The site on this target, a tail fiber assembly protein, mixes hydrophobic side chains with acidic and basic ones on a mostly helical surface. A binder has to cover the nonpolar part without stranding a charge or pressing like charges together.

Target sequence: MTQHYVGEKIVLAWPEAKDGKEGYAVKYEDGYVSWSPREVFDKAYISLGHIGHLQPHQQRVVAELAQLNEKIAKLEAFTAREDFEKIAGDEALILAYQLKYMKHYAEALGERVGLWPME

Starting design, an 80-residue minibinder: DPDYVDPLAPKTMRLLLKMADKIDKEGGSKRQKRLFKRIILSFREDDPDFQRYLKSKQFREDLKDPDYRRKYKLVKRFGQ

Structure prediction before any mutation:
């Protein structure tokens, strides 16, 4: 029986042109290297900067915070729309409530990251 | 800025007013009312932007609308 799965990965990537197109070489944990066009890569990944000095669990927190901040920005933009209430309907109040706690969570993660050494 | 009111705060209040009115007219389960009370208290007690709205001139002007005021009384009741 088939079912849906979701997963997340932290990768290393560097700019690399291929066949005249801008893009990225992408290195996975198992050492496999693929190539991605720039537009595809930019939609799929968020830059974490240089985090090699952090322990693996710390790297995961940095990644989580980056993804959370992107989701906060998108939800903020949605709640700011003039037609937000019409589109969201009965979910509108719950989304405002969700946004409040997303921001509190991001604040807590940021405090943890702030305690860790910089490169 | 002491006069700044985050635009989400009055929007949140309008959503609270609409939900209170809906529950009052259509009824709600015990679970739905408990969740709604928790949401009201969260914004009222633990949201500085919402608290600033409640102290603002904008809120006092909004209360001049009889329909707004009627629904606000419901929100207060559900948040007790």
């Amino acid at each position: 029986m088939t079912q849906h799965y979701v997963g997340e990965k932290i990768v290393l990537a560097w700019p690399e042109a291929k066949d005249g197109k801008e893009g990225y070489a992408v290195k996975y944990e198992d050492g496999y290297v693929s190539w991605s066009p720039r537009e595809v890569f930019d939609k799929a990944y968020i830059s974490l900067g240089h985090i090699g000095h952090l322990q693996p669990h710390q790297q995961r927190v940095v990644a989580e915070l980056a993804q959370l901040n992107e989701k906060i920005a998108k939800l903020e933009a949605f709640t700011a729309r003039e037609d937000f209430e019409k589109i969201a309907g009965d979910e509108a109040l719950i989304l405002a409530y969700q946004l409040k706690y997303m921001k509190h969570y991001a604040e807590a993660l940021g405090e943890r990251v702030g305690l860790w050494p910089m490169e | 800025d002491p006069d700044y009111v985050d635009p989400l705060a009055p929007k949140t209040m309008r959503l609270l007013l609409k939900m209170a009115d809906k529950i009052d007219k259509e009824g709600g389960s015990k679970r739905q009312k408990r969740l709604f009370k928790r949401i009201i208290l969260s914004f009222r007690e633990d949201d500085p932007d919402f608290q600033r709205y409640l102290k603002s001139k904008q809120f006092r002007e909004d209360l001049k609308d009889p329909d707004y005021r009627r629904k606000y009384k419901l929100v207060k009741r559900f948040g007790q």

All structures and binding effects described here were predicted by computation, and none was measured in a laboratory.

In the starting model, binder helix 1 ran past the target's T79 to R81, E85 and D90, while helix 2 lay against the target's Y97, K100 and Y101. Both met at the target's L93. Each candidate was made from the parent, the best design at that point, and compared with it. Changed positions always belong to the binder.

## Candidate 1

K to P at position 11, I to K at 39 and F to V at 43 together brought a large predicted loss. K11, in helix 1, had hydrogen-bonded to the target backbone at T79, A80 and R81. In helix 2, I39 had covered the target's L93 and Y97, and F43 its A96, Y97 and K100. No reliable pose emerged, so the cause was uncertain: proline cannot donate those bonds, lysine brings charge to a nonpolar patch, and valine fills less space.

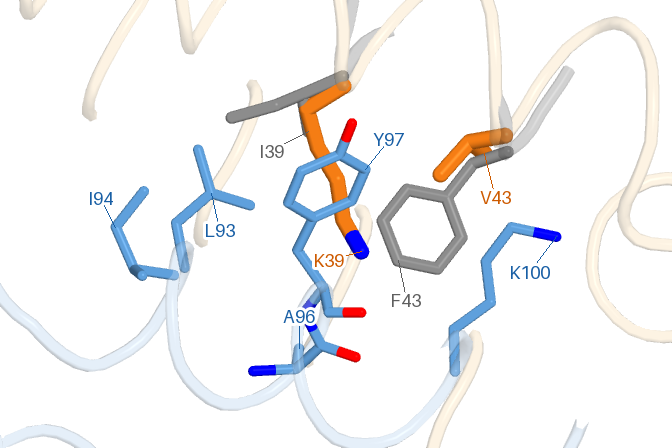
I to K at 39 and F to V at 43, laid onto the parent's pose near target L93, A96, Y97 and K100, with old side chains gray, new ones orange and target residues blue. Here and below, any dashes link polar atoms that lie close in one sampled model; the text goes by what most predictions agree on, which may be fewer bonds.

## Candidate 2

D to Q at position 46 ranked worse. The aspartate, in helix 2, had held the target's K100 through a salt bridge and a hydrogen bond from its own backbone. Neutral glutamine only grazed K100, Y101 and H104. New contacts to K100 from binder S42 and D47 apparently did not compensate.

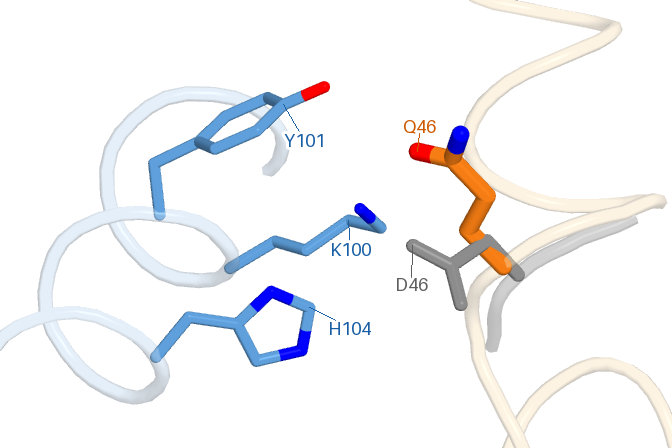
D to Q at 46, beside target K100, Y101 and H104.

## Candidate 3

S to A at position 42, with D to Q at 47, was computed to be unfavorable. Alanine rested against the target's Y97, K100 and Y101 but lacked the hydroxyl for serine's hydrogen bond to Y101. In the loop, Q47 touched K100 more than aspartate had, but removed a negative charge near it. Either change could have been responsible.

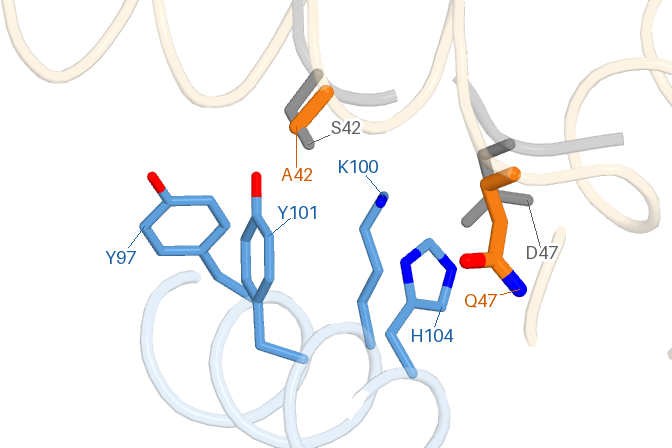
S to A at 42 and D to Q at 47, with target Y97, K100, Y101 and H104.

## Candidate 4

L to M at position 16 and M to R at 19, both in helix 1, were predicted to improve binding. Both positions stayed against the target's L93, and arginine added a hydrogen bond to the backbone of its D90, a double role that suits a long side chain with a polar tip. Binder S42 also settled against target Y97. Neither change was tested alone here, and the pair became the parent.

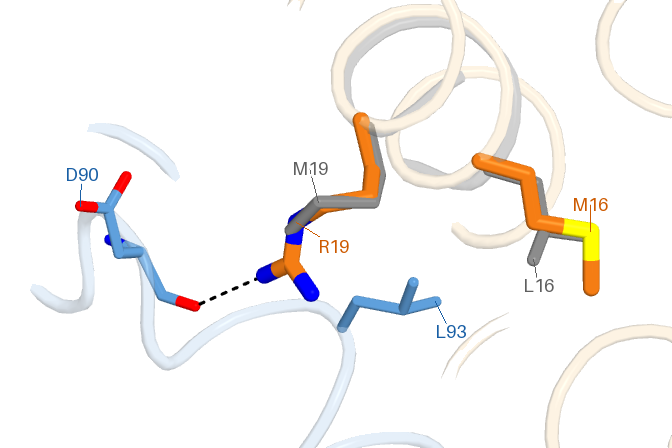
L to M at 16 and M to R at 19, near target D90 and L93.

## Candidate 5

L to Q at position 15 gave a predicted gain. Leucine, in helix 1, had lain against the target's E85, A92 and L93. Glutamine kept the last two contacts and hydrogen-bonded to E85, probably a better match for a spot between a carboxylate and nonpolar residues. Binder L8 also gained contact with target T79, and binder K11 with E85. The change was carried forward.

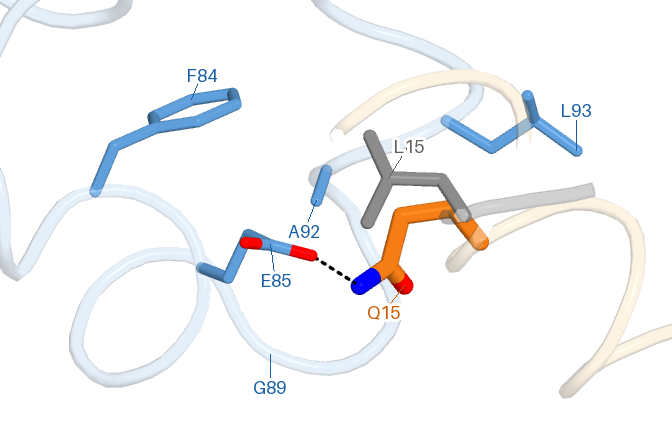
L to Q at 15, among target F84, E85, G89, A92 and L93.

## Candidate 6

With Q to D at position 15 and R to L at 19, the design was expected to be a much weaker binder. Aspartate replaced the hydrogen bond to the target's E85 with a nearby like charge, and binder R14 lost its salt bridge to that glutamate. Leucine gave up the bond to the target's D90 backbone and scarcely reached L93. Repulsion was a plausible cause, though not an isolated one.

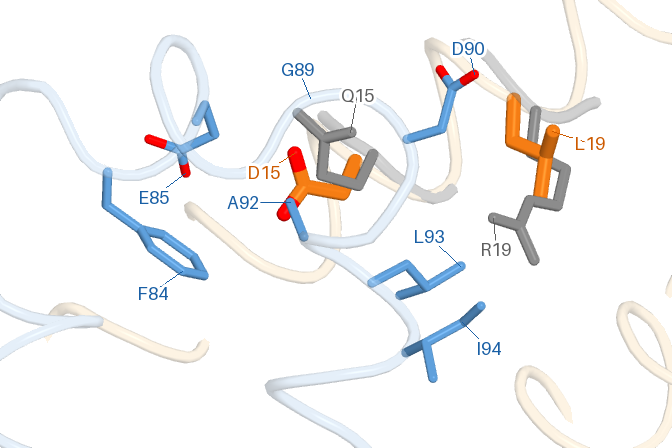
Q to D at 15 and R to L at 19, facing target E85, D90 and L93.

## Candidate 7

D to Q at position 46, now on the updated parent, ranked far worse. Again the salt bridge and backbone hydrogen bond to the target's K100 vanished, leaving glancing contact with K100 and Y101. No neighbor gained contacts this time, which may explain the larger penalty.

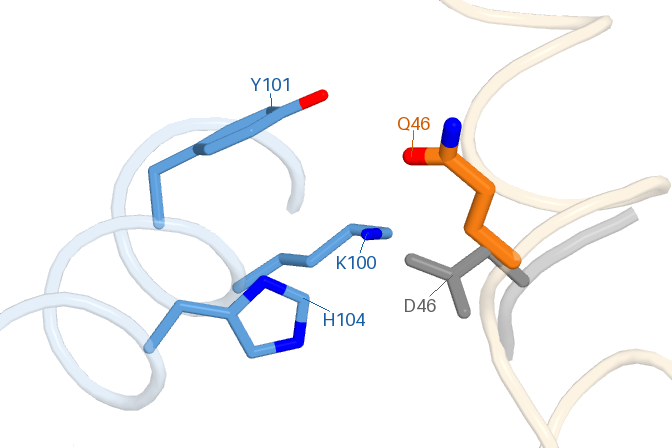
D to Q at 46, shown with target K100, Y101 and H104.

## Candidate 8

D to K at position 6, T to I at 12 and K to R at 22 were computed to be favorable. In helix 1, threonine had only brushed the target's L93 and A96, whereas the larger, nonpolar isoleucine packed against A96. K22 had by then nearly lost touch with the target's D90, and arginine restored the starting design's salt bridge. Loop position 6 made no lasting contact either way. The credit could not be divided, and all three changes entered the parent.

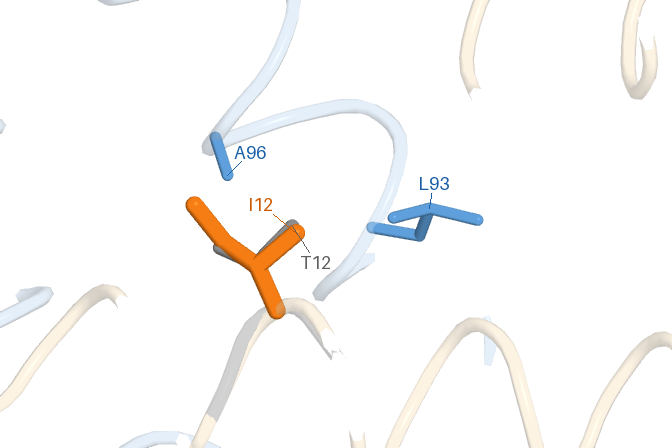
T to I at 12, next to target L93 and A96.

## Candidate 9

Q to F at position 15 and D to N at 46 were predicted to impair binding severely. Phenylalanine spread over the target's F84, E85, A92 and L93 but could not hydrogen-bond to E85, and binder K11 lost contact with that residue. Asparagine kept the backbone bond to the target's K100 without the salt bridge. Wider packing apparently did not make up for the lost polar pairings.

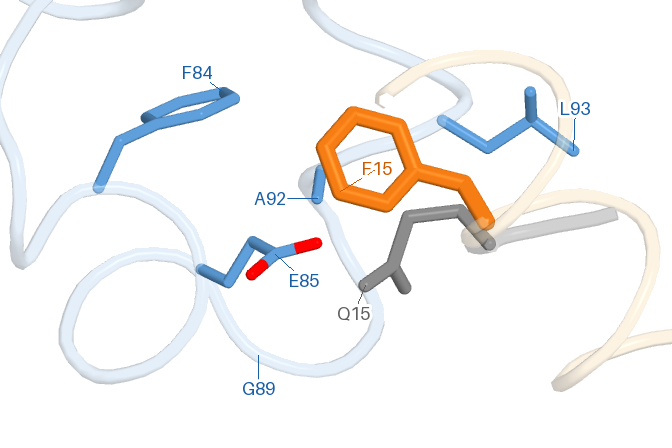
Q to F at 15, with target F84, E85, G89, A92 and L93.

## Candidate 10

R to M at position 19 ranked about level with the parent, which was kept. Arginine had bonded to the target's D90 backbone and leaned on L93, while methionine made no persistent contact. Those interactions therefore seemed dispensable in this parent, a caution against crediting arginine for candidate 4.

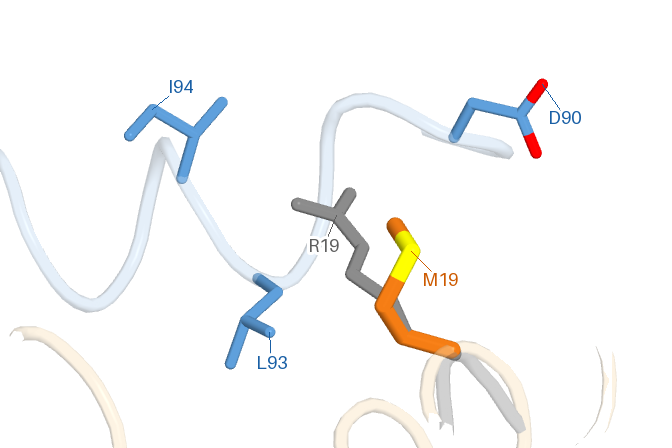
R to M at 19, near target D90, L93 and I94.

## Candidate 11

A large predicted loss followed K to Q at position 11, R to Y at 14 and R to T at 19. These helix 1 residues had engaged, respectively, the target's T79 and R81 backbone, its E85 carboxylate, and its D90 backbone. The variant could not be placed with confidence. Stripping positive charge from a helix facing acidic residues was a possible cause.

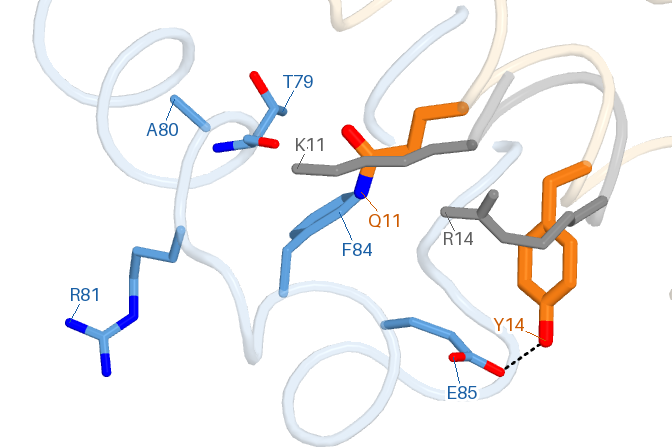
K to Q at 11 and R to Y at 14, with target T79, A80, R81, F84 and E85.

## Candidate 12

I to M at position 39 was computed to be roughly neutral and was not adopted. Methionine covered the target's L93 and Y97 as isoleucine had, suggesting that this spot tolerated different nonpolar shapes.

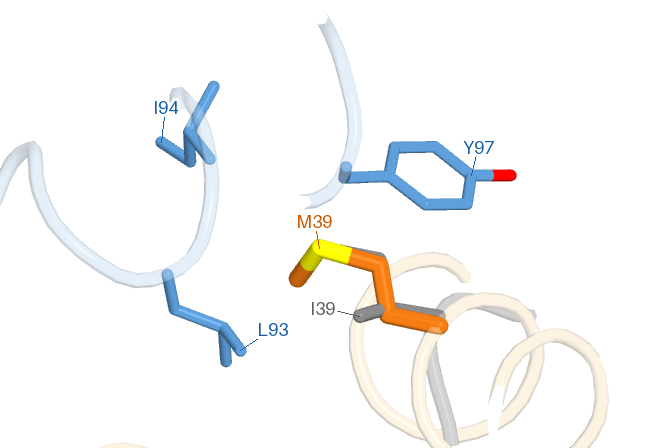
I to M at 39, beside target L93, I94 and Y97.

## Candidate 13

R to L at position 14 was predicted to impair binding. Arginine had formed a salt bridge with the target's E85, which the shorter, uncharged leucine hardly touched. As a lone change, it pointed to a real contribution from that charge pair in the model.

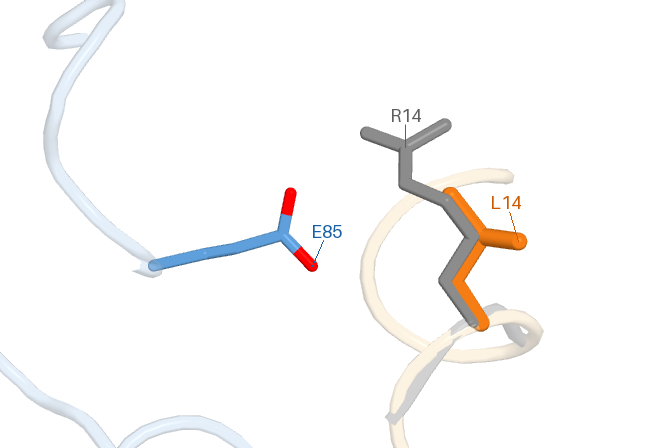
R to L at 14, opposite target E85.

## Candidate 14

M to V at position 16, R to L at 19 and R to L at 22 ranked worse. Valine still met the target's L93, but L19 only skimmed it, and both leucines lost the arginines' links to the target's D90. Binder F36 left L93 and S42 left Y97, although L8 reached the target's A96. Since candidate 10 had tolerated losing R19, the missing R22 salt bridge or looser packing seemed likelier causes.

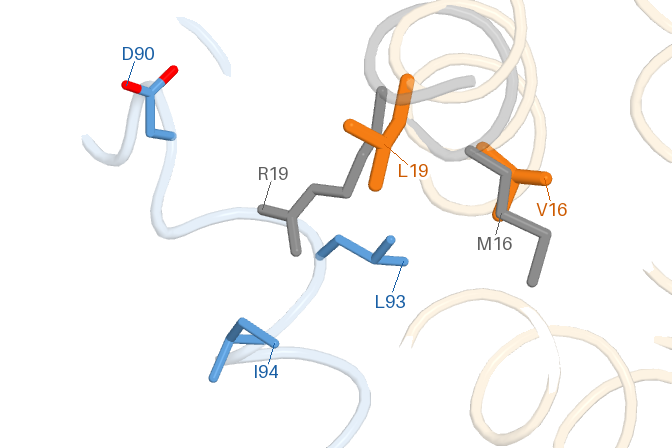
M to V at 16 and R to L at 19, around target D90, L93 and I94.

## Candidate 15

L to I at position 8 and D to E at 47, though conservative, were computed to be strongly unfavorable. Isoleucine, in helix 1, kept leucine's contact with the target's T79. Glutamate lay closer against the target's K100 than aspartate had, and binder S42 gained a hydrogen bond to K100. However, S42 lost its packing on Y97, and binder D46 its backbone bond to K100. This rearrangement may have mattered, but the contacts did not clearly explain so large a loss.

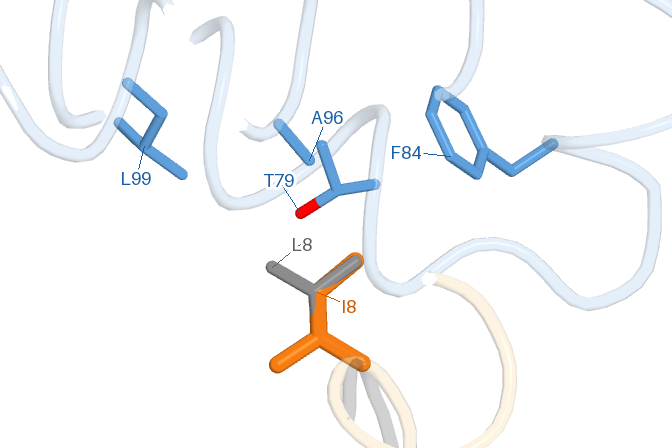
L to I at 8, with target T79, F84, A96 and L99.

## Candidate 16

K to D at position 11 and R to Q at 38 yielded what was expected to be a far weaker binder. Aspartate lost lysine's hydrogen bonds to the target's T79 and R81 backbone and put a like charge beside E85. Position 38, in helix 2, was marginal to the target's Y97 before and after, so the charge reversal was the likelier cause.

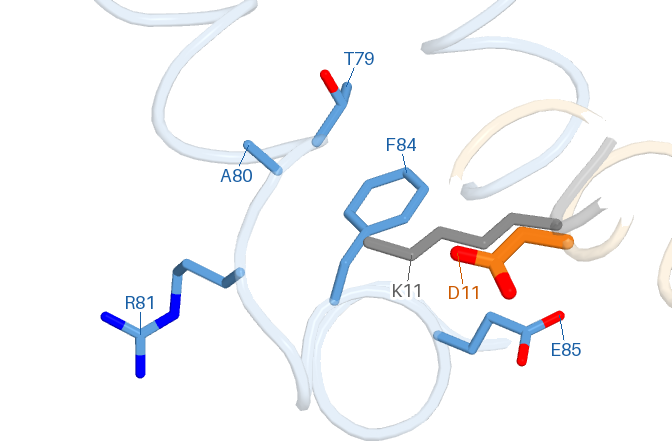
K to D at 11, near target T79, A80, R81, F84 and E85.

## The resulting design

Candidate 8 was the best overall, ranking far better than the start, with a confidently predicted interface. It carried K6, I12, Q15, M16, R19 and R22.

Final sequence: DPDYVKPLAPKIMRQMLKRADRIDKEGGSKRQKRLFKRIILSFREDDPDFQRYLKSKQFREDLKDPDYRRKYKLVKRFGQ

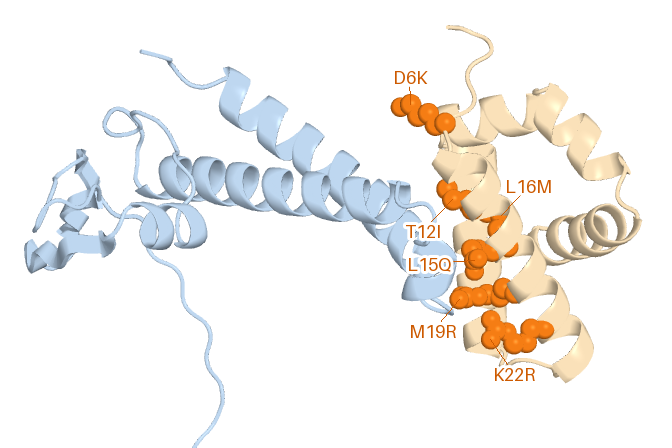
The final complex, with the target pale blue, the binder pale orange and side chains that differ from the start as orange spheres.

## What the target wants

Along binder helix 1, the predictions favored positive or hydrogen-bonding side chains: K11 for the target's backbone at T79 and R81, R14 and Q15 for its E85, and R22 for its D90. Single changes supported R14 and Q15, whereas K11 and R22 were judged only in combinations. Position 19 accepted arginine or methionine.

In the middle, the favored designs covered the target's L93, A96 and Y97 with nonpolar binder residues: I12, M16, F36, F43, and isoleucine or methionine at 39. On helix 2, the predictions favored D46 as the partner of target K100, and less certainly S42 as the partner of target Y101.

They disfavored neutralizing binder position 14 or 46. Acids at 11 or 15, close to the target's E85, and changes at 47 appeared only in combinations that ranked worse, and so were best avoided, as was trading a polar pairing for extra packing.